User: An arginine on a loop of my target, the ribonuclease P protein component from Gammaproteobacteria, sits among several side chains of an antibody Fv. What holds it there?

Target sequence: MSPKSGENAPCRFPKTARLGTAADFRRVFARPVRSTDDYFTVQALSGHAGRARLGLAIAKRHVRRAVDRNRLKRIAREVFRHEQMRLAGIDFVVSARAPAATAQRQILAESLRQHFERLHGRIDRTDPQARRGARTSQPR

Starting Fv: VH: QVQLQQPGTDLVKPGASVKLSCKASGYDLEYSNFHWVKQRPGQGLEWIGNINLEYGFTNQNEKFKNKATLTVDKSSSTAYMHLSSLTSEDSAVYYCAIQGIDDYYWGQGTTLTVSS VL: DIVMTQSQKFMSTSVGDRVSVTCKASQNIGKNVAWYQQKPGQSPKALIYSAKSRHSGVPDRFTGSGSGTDFTLTISDVQSEDLTEYFCEQYLDAPFTFGGGTKLEIK

Computed backbone of the complex, before any changes:
């Protein structure tokens, strides 16, 4: 097991980073932006709080074995924990599709990172004109 | 691309009930949400509620709690809104809208007229 | 309920101009704002979601801005087909609510 880097608190997954109630899930499900691939459907909506939150909706009808669902939940939490600072202000719900049950961890993790980044871009989208004008100044 | 089909008009008597339909066609409908919106002549838009196609979960405007009941038929990708105890206040255009993956699509609307 | 206010019911503009339609929320709604266009006798058409993001196929002359309580839809290089009505909507919390609308008219 690789040791964590020296970043302690930002990588934690506290209770306030969890989508906690049925009402929270219904709010995200009502008017989300969505991203899907072979492994996951991820839904996102700007939240009330400043920190990102993660909900997991991995249904038995899509992933039959509990051990597989728990594995997918652990992978999703781990990826989210490392992305959380960049995703501030957004609530996410991760749902799994059947091929996720047997896919390698690295493939699943990359799929989730892509979903989080894509959805973040749609919600925090900047004016294309403004983005083209951005550049790095030489430091002094 | 997603398309929504709604009946164009419906005429009903006060006190009756009506069931409005909204059929979605296209791809990637699995996690879609149907929304219902009321627009009376010359007035703004009023959200009635939504229903999730896959799970049947609803959120609803409390104003319509005893007026509108939302249901969905997954096999036909059709959302229904049942309106009861109709009065002239219920005469309006009723739109359905569906949340797609990249877009938000509106139906053509059903014009409901409640008249004696 | 969260009230969405579009203070200008009518705005005059000319083809080629830049016009801004404003919408104010009664409380902080973050970025949970959509903008719609509605032509007479037609259903609304979605333009903007998440305050700033354009829906697929929406011309880049439509720009959304704002966060919190104050939101703006800006139309640059106004075209004749843009002279119609615009609504904002909040979708932070149910019931979702719409602004009263702003009609753009030729000068």
């Amino acid at each position: 097991m690789s040791p964590k880097s020296g970043e302690n608190a930002p990588c934690r997954f506290p209770k306030t980073a969890r989508l906690g109630t049925a009402a929270d899930f219904r709010r995200v499900f009502a008017r989300p932006v969505r991203s899907t691939d072979d492994y996951f459907t991820v839904q996102a909506l700007s939240g009330h709080a400043g920190r990102a939150r993660l909900g997991l909706a991995i249904a038995k009808r899509h992933v039959r074995r509990a051990v597989d669902r728990n594995r997918l939940k652990r992978i999703a939490r781990e990826v989210f924990r490392h992305e959380q600072m960049r995703l501030a202000g957004i609530d996410f719900v991760v749902s799994a599709r059947a091929p996720a049950a047997t896919a390698q961890r690295q493939i699943l993790a990359e799929s989730l990172r892509q979903h989080f980044e894509r959805l973040h871009g749609r919600i925090d989208r900047t004016d294309p004109q403004a983005r083209r004008g951005a550049r790095t100044s030489q430091p002094r | 691309q997603v398309q929504l089909q709604q009946p164009g008009t419906d005429l009903v008597k006060p006190g009756a009930s009506v069931k409005l339909s909204c059929k979605a066609s296209g791809y990637d409908l699995e996690y879609s949400n149907f929304h219902w919106v009321k627009q009376r002549p010359g007035q703004g838009l009023e959200w009635i509620g939504n229903i999730n196609l896959e799970y049947g979960f609803t959120n609803q405007n409390e104003k319509f709690k005893n007026k509108a009941t939302l249901t969905v038929d997954k096999s036909s990708s059709t959302a229904y809104m049942h309106l009861s105890s109709l009065t002239s206040e219920d005469s309006a255009v009723y739109y359905c809208a569906i949340q797609g993956i990249d877009d938000y699509y509106w139906g053509q609307g059903t014009t409901l007229t409640v008249s004696s | 309920d969260i009230v969405m206010t579009q203070s200008q019911k009518f705005m005059s503009t000319s083809v080629g101009d830049r016009v801004s339609v404003t919408c104010k929320a009664s409380q902080n709604i973050g970025k949970n704002v959509a903008w719609y266009q509605q032509k007479p006798g037609q259903s609304p058409k979605a333009l903007i979601y998440s305050a700033k993001s354009r829906h697929s196929g929406v011309p880049d002359r439509f720009t959304g801005s704002g966060s919190g309580t104050d939101f703006t839809l800006t139309i640059s290089d106004v075209q004749s087909e843009d002279l119609t009505e615009y609504f904002c909507e909040q979708y932070l919390d149910a019931p979702f609510t719409f602004g009263g609308g702003t009609k753009l008219e030729i000068k």

Reply: That is R31. It forms a salt bridge with light-chain E89, hydrogen-bonds to light-chain Y36, and rests against heavy-chain Y104 and light-chain Y91 and F96. All structures and binding outcomes here are computed predictions, not measurements. Numbering runs sequentially along each chain, and residues without a chain label belong to the target.

User: The first step pairs heavy-chain Y104W with light-chain E89R, changing two of those R31 partners. Is this variant a stronger binder?

Reply: No, it is predicted to be weaker, so the starting Fv remains the parent sequence. Neither new residue keeps a steady target contact, and the pose shifts. An arginine in place of the glutamate would plausibly repel R31, though the bulkier tryptophan may share the blame.

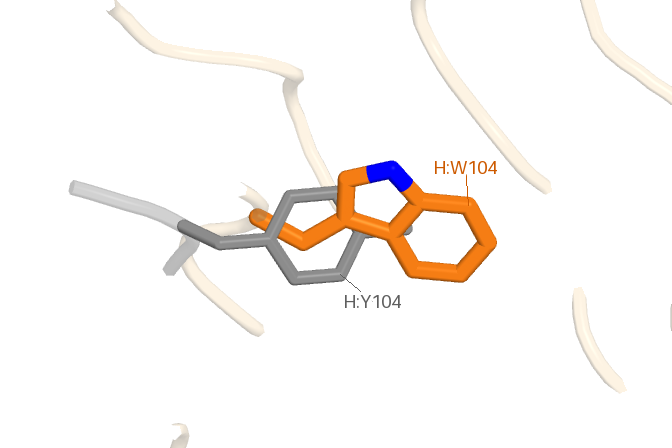
Heavy-chain Y104W, with the old binder overlaid on the new pose, the old side chain gray, the new one orange, and no target residue (blue in other close-ups) near enough to draw. In every panel, a dashed line is a polar contact in that particular model; the text follows the consensus of the predictions, so the two can differ.

User: Light-chain H55, in CDR-L2, has no steady target contact. Should I expect H55Y to boost binding?

Reply: Yes, a boost is predicted, and this becomes the parent sequence. The tyrosine just reaches R31. Its extra length may help enclose that arginine, although so light a contact is only a partial explanation.

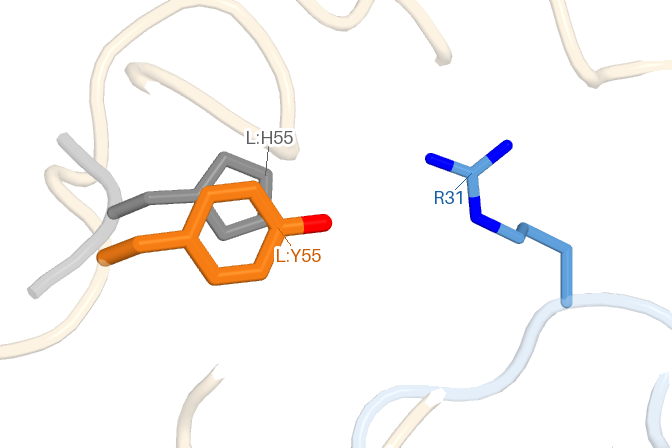
Light-chain H55Y beside target R31.

User: Light-chain N32 hydrogen-bonds to the backbone of S46. Does N32D improve binding?

Reply: No, modelled binding gets worse, and the edit is dropped. The aspartate makes no steady contact. Asparagine can donate a hydrogen bond and aspartate normally cannot, which may be why a residue of the same shape falls short.

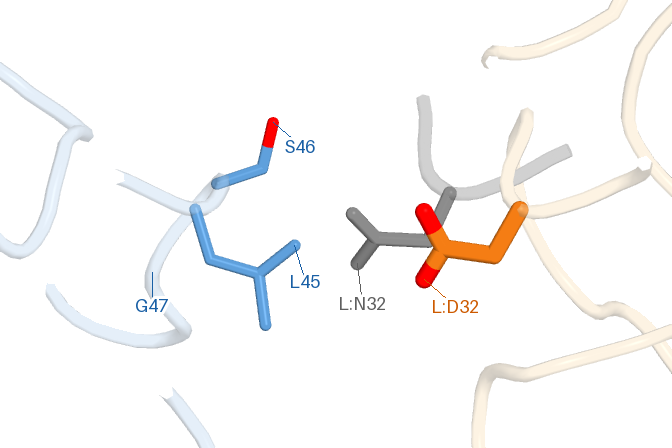
Light-chain N32D with target L45, S46 and G47.

User: I'm planning heavy-chain G100S with light-chain F96R. The glycine grazes R34, and the phenylalanine lies against A30 and R31. What happens to binding?

Reply: Predicted binding decreases sharply, so the parent sequence stands. The serine only brushes R34 and R122, the arginine only brushes P32, and the pose moves. Trading an aromatic wall of the R31 pocket for a positive charge is the likelier cause, but this step cannot separate the edits.

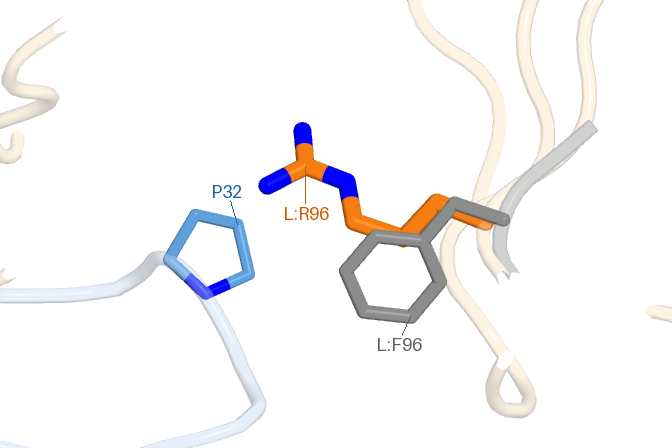
Light-chain F96R near target P32, with the old binder overlaid on the new pose.

User: Heavy-chain Q99 touches R31 and hydrogen-bonds to P32 and R34, while light-chain S50 touches I123. Is the Fv a worse binder than the parent sequence after heavy-chain Q99Y and light-chain S50E?

Reply: Yes, it is expected to bind worse, and neither edit is kept. The tyrosine still meets R31 but loses both hydrogen bonds, and the glutamate contacts T126 instead of I123. The pose shifts, perhaps because the ring is too large for its place beside the target loop.

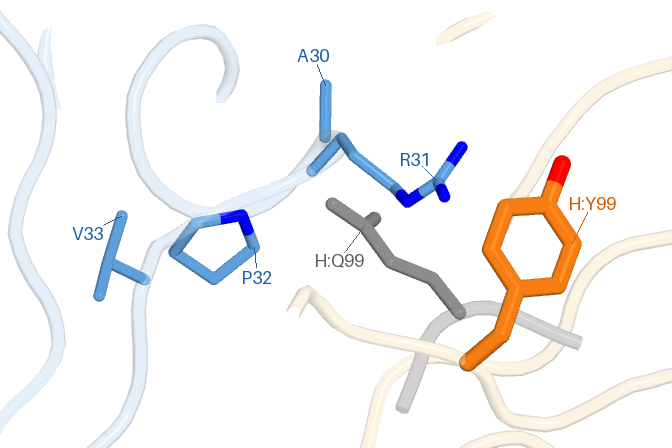
Heavy-chain Q99Y with target A30, R31, P32 and V33.

User: Light-chain K31 forms a salt bridge with D124. Assume K31R is introduced. Is binding predicted to drop?

Reply: No, it is predicted to stay level, and the lysine stays. Arginine keeps the bridge and adds some packing against D124, so either positive side chain appears to serve.

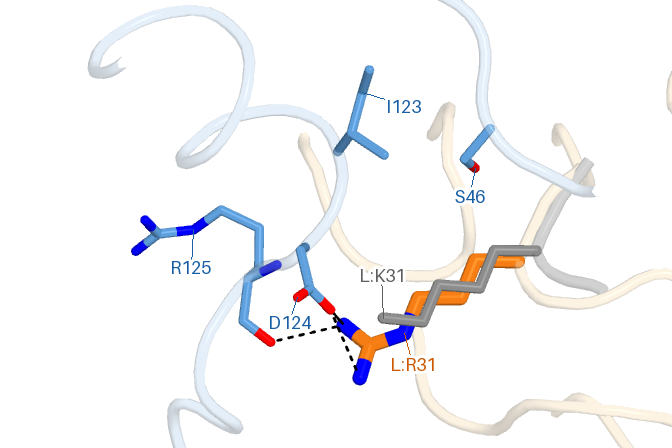
Light-chain K31R with target S46, I123, D124 and R125.

User: Light-chain Y49, a framework residue, lies against V33 and R122 and hydrogen-bonds to R122. Is the Y49R variant a stronger binder?

Reply: No, it is predicted to be far weaker and is set aside. The ring's contacts vanish, and the new arginine sits close to R122. Lost packing and repulsion between like charges probably both contribute.

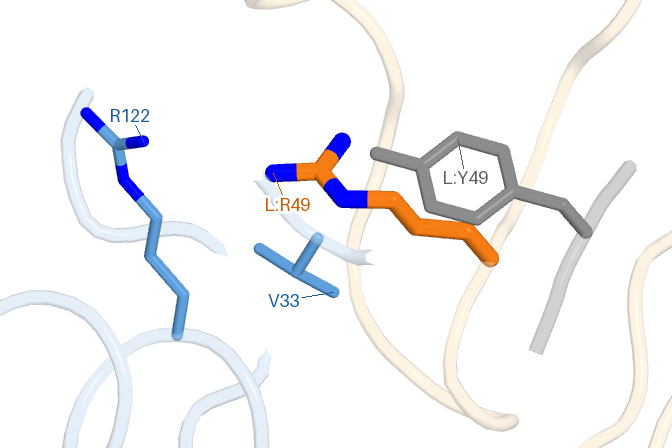
Light-chain Y49R with target V33 and R122.

User: Heavy-chain F57 rests on F29. Should I expect F57V to boost binding?

Reply: No, expect no real change, and the parent sequence keeps its phenylalanine. Valine touches both R26 and F29 in a shifted pose, suggesting that a smaller hydrophobic group can cover this patch.

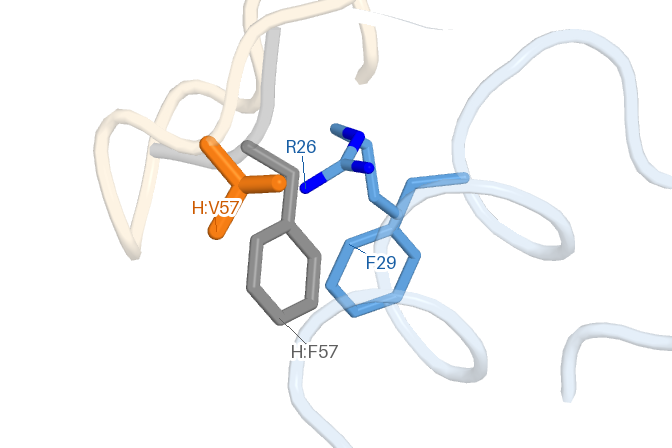
Heavy-chain F57V with target R26 and F29, the old binder overlaid on the new pose.

User: Heavy-chain N33 hydrogen-bonds to the backbone of F29. Does N33F improve binding?

Reply: No, it makes predicted binding much worse and is discarded. The ring packs against F29 and A30 but cannot replace the hydrogen bond. It probably covers a backbone group that needs a polar partner.

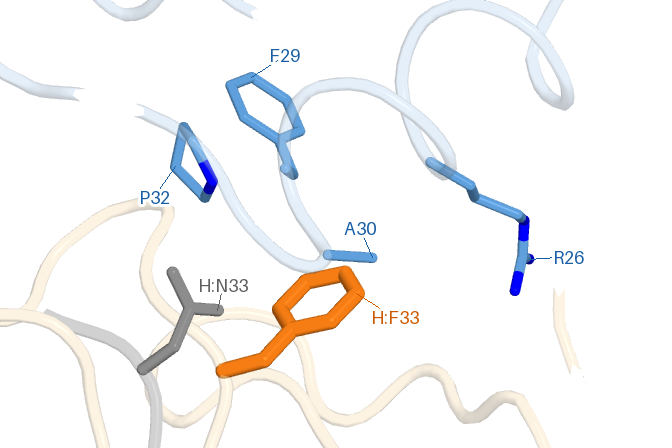
Heavy-chain N33F with target R26, F29, A30 and P32.

User: I'm planning heavy-chain T58V, where the threonine makes only glancing contact with R26. What happens to binding?

Reply: Binding stays put in the prediction, and the edit is not adopted. The similarly shaped valine grazes R26 too, so the hydroxyl seems to matter little. Two polar contacts with R122 disappear elsewhere at no evident cost.

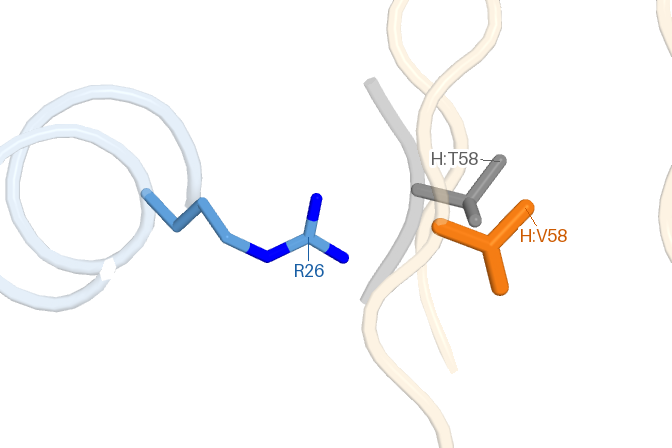
Heavy-chain T58V beside target R26.

User: Heavy-chain D102 forms a salt bridge with R122, and light-chain Y49 contacts V33 and R122. Is binding worse after heavy-chain D102S with light-chain Y49N?

Reply: Yes, computed binding is worse, so both are left behind. The serine has no steady contact. The asparagine hydrogen-bonds to R31 instead, while light-chain E89 loses its bridge to that residue. Both replacements of light-chain Y49 give up its packing, which hints that the ring matters, though the serine may also contribute here.

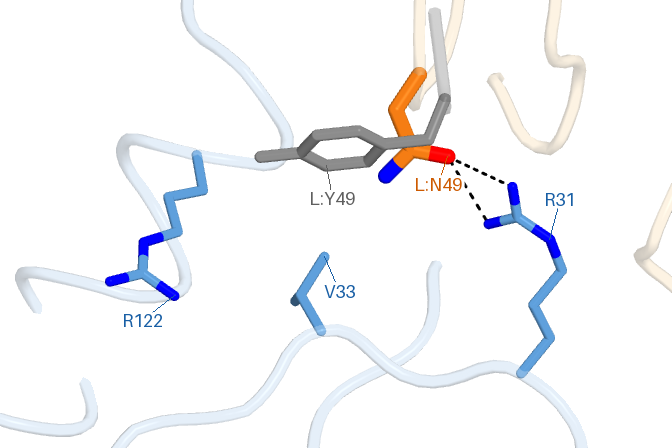
Light-chain Y49N with target R31, V33 and R122.

User: Assume heavy-chain Q99N and D102N are introduced. The glutamine contacts R31, P32 and R34, and the aspartate pairs with R122. Is binding predicted to drop?

Reply: No, it is predicted to rise, and both edits enter the parent sequence. Heavy-chain N99 keeps only its backbone hydrogen bond to R34, and heavy-chain N102 merely brushes R122. Fewer contacts do not explain a gain, and neither edit can be credited alone. The salt bridge does appear dispensable.

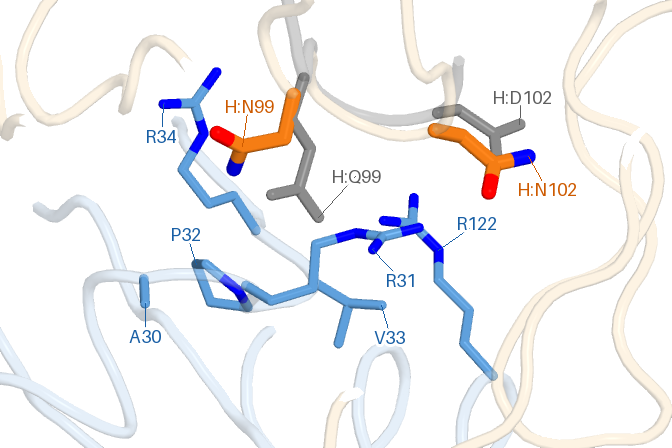
Heavy-chain Q99N and D102N with target A30 through R34 and R122.

User: Heavy-chain I101 leans on R34, and its backbone hydrogen-bonds to R122. Is the I101N variant a stronger binder?

Reply: No, it is modelled to bind about as well, so isoleucine stays. Asparagine keeps the backbone bond and replaces the packing with a hydrogen bond to R34, apparently an even trade.

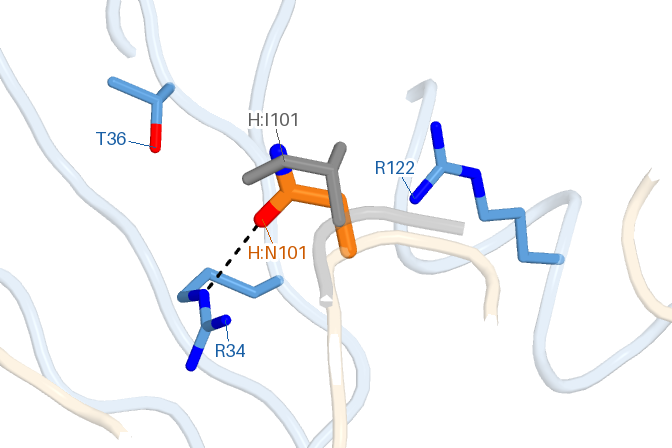
Heavy-chain I101N with target R34, T36 and R122.

User: Heavy-chain Y55 touches F29, and light-chain S50 touches I123. Should I expect heavy-chain Y55W with light-chain S50F to boost binding?

Reply: No, expect a decline, leaving the parent sequence unchanged. The tryptophan reaches A57 and A59 as well as F29, and the phenylalanine adds V33. However, heavy-chain N33 loses contact with A30 and light-chain Y49 with R122, so the larger rings may displace their neighbours.

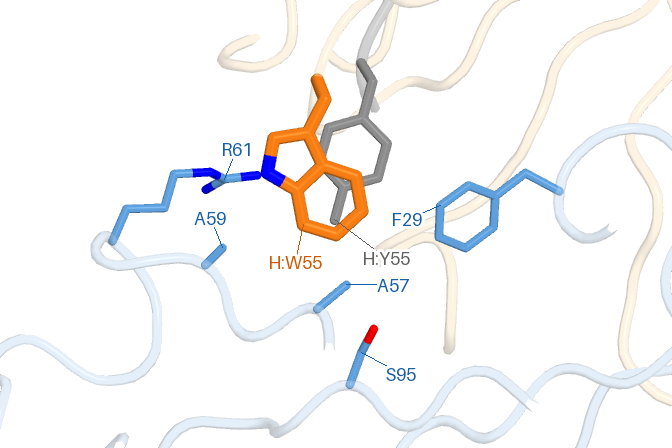
Heavy-chain Y55W with target F29, A57, A59, R61 and S95.

User: Light-chain G30 has no steady contact. Light-chain L92 touches H48, and its backbone hydrogen-bonds to R27. Do G30V and L92D together improve binding?

Reply: Yes, predicted binding improves, and both join the parent sequence. The valine settles against S46 and H48. The aspartate keeps the leucine's contacts and adds a salt bridge to R27 and a hydrogen bond to H48. Filling empty space and pairing a charge could each help, but their shares are unknown.

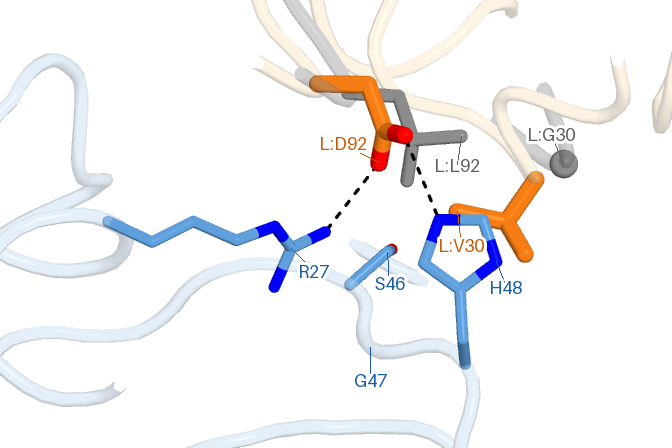
Light-chain L92D and G30V with target R27, S46, G47 and H48.

User: I'm planning heavy-chain I101Y with light-chain Y55R. In the current parent sequence, the isoleucine rests on R34 and the tyrosine hydrogen-bonds to R31. What happens to binding?

Reply: Predicted binding stays put, and neither is carried forward. Heavy-chain Y101 lies against S35 and T36, while light-chain R55 has no steady contact. The new packing may offset the lost hydrogen bond, or both changes may matter little.

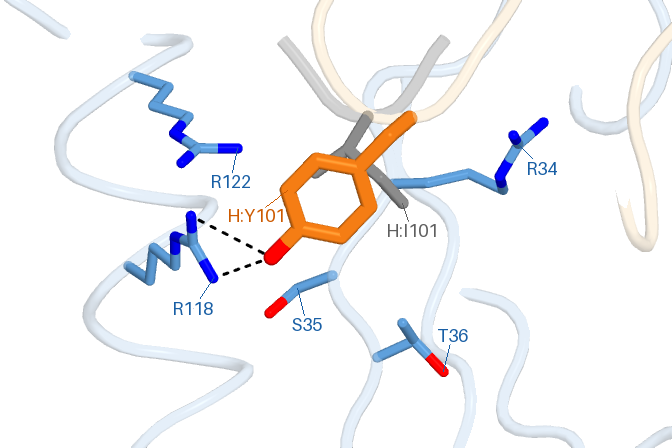
Heavy-chain I101Y with target R34, S35, T36, R118 and R122.

User: Heavy-chain N50 hydrogen-bonds to the backbone of A30, and the backbone of light-chain K52 bonds to R125. Is binding worse after heavy-chain N50D with light-chain K52Y?

Reply: No, it is expected to be about the same, so the parent sequence holds. The aspartate only grazes A30, and the tyrosine rests on D127. Light-chain R54 also no longer sits near the like-charged R125, which may compensate for the lost bonds.

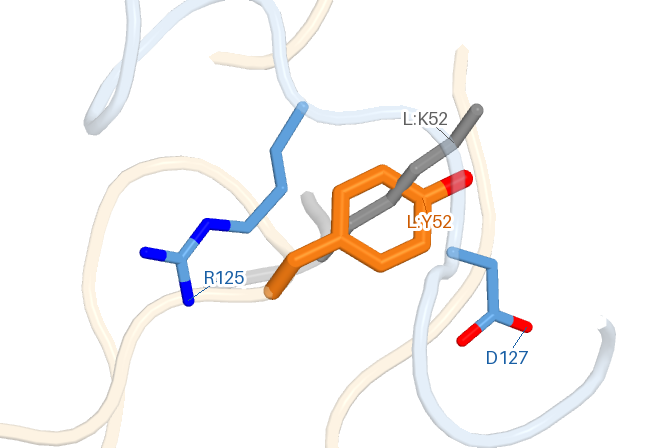
Light-chain K52Y with target R125 and D127.

User: Which design comes out best overall?

Reply: The one carrying heavy-chain Q99N and D102N with light-chain G30V, H55Y and L92D. It is predicted to bind far better than the starting Fv, with a confidently modelled interface.

Final Fv: VH: QVQLQQPGTDLVKPGASVKLSCKASGYDLEYSNFHWVKQRPGQGLEWIGNINLEYGFTNQNEKFKNKATLTVDKSSSTAYMHLSSLTSEDSAVYYCAINGINDYYWGQGTTLTVSS VL: DIVMTQSQKFMSTSVGDRVSVTCKASQNIVKNVAWYQQKPGQSPKALIYSAKSRYSGVPDRFTGSGSGTDFTLTISDVQSEDLTEYFCEQYDDAPFTFGGGTKLEIK

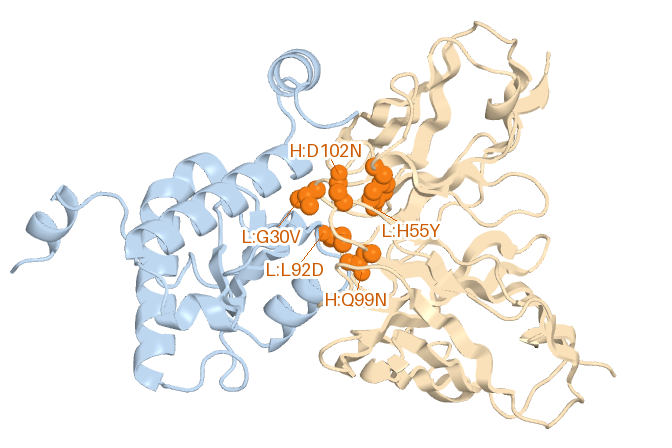
The final complex, with the target pale blue, the binder pale orange, and side chains that differ from the start as orange spheres.

User: What does this target want from a binder?

Reply: The predictions favor an aromatic pocket with an acidic partner for R31: light-chain Y36, Y55, Y91 and F96 and heavy-chain Y104, with light-chain E89 supplying the charge. They favor small hydrogen-bonding side chains against exposed backbone, namely heavy-chain N33 at F29 and light-chain N32 at S46, and the ring of light-chain Y49 across V33 and R122.

Around that core, the favored design pairs light-chain D92 with R27, sets a small hydrophobic residue at light-chain 30 beside H48, and has asparagines at heavy-chain 99 and 102, though these edits are only assessed in pairs. Lysine or arginine at light-chain 31 suits D124, and heavy-chain 57, 58 and 101 tolerate the substitutions tried.

The predictions argue against arginine at light-chain 49 and, from paired edits, at light-chain 89 and 96, all close to target arginines. They also disfavor replacing the asparagine at heavy-chain 33 with a ring, or the one at light-chain 32 with an acid. Even on this arginine-rich surface, an added negative charge seems useful only where it finds a partner.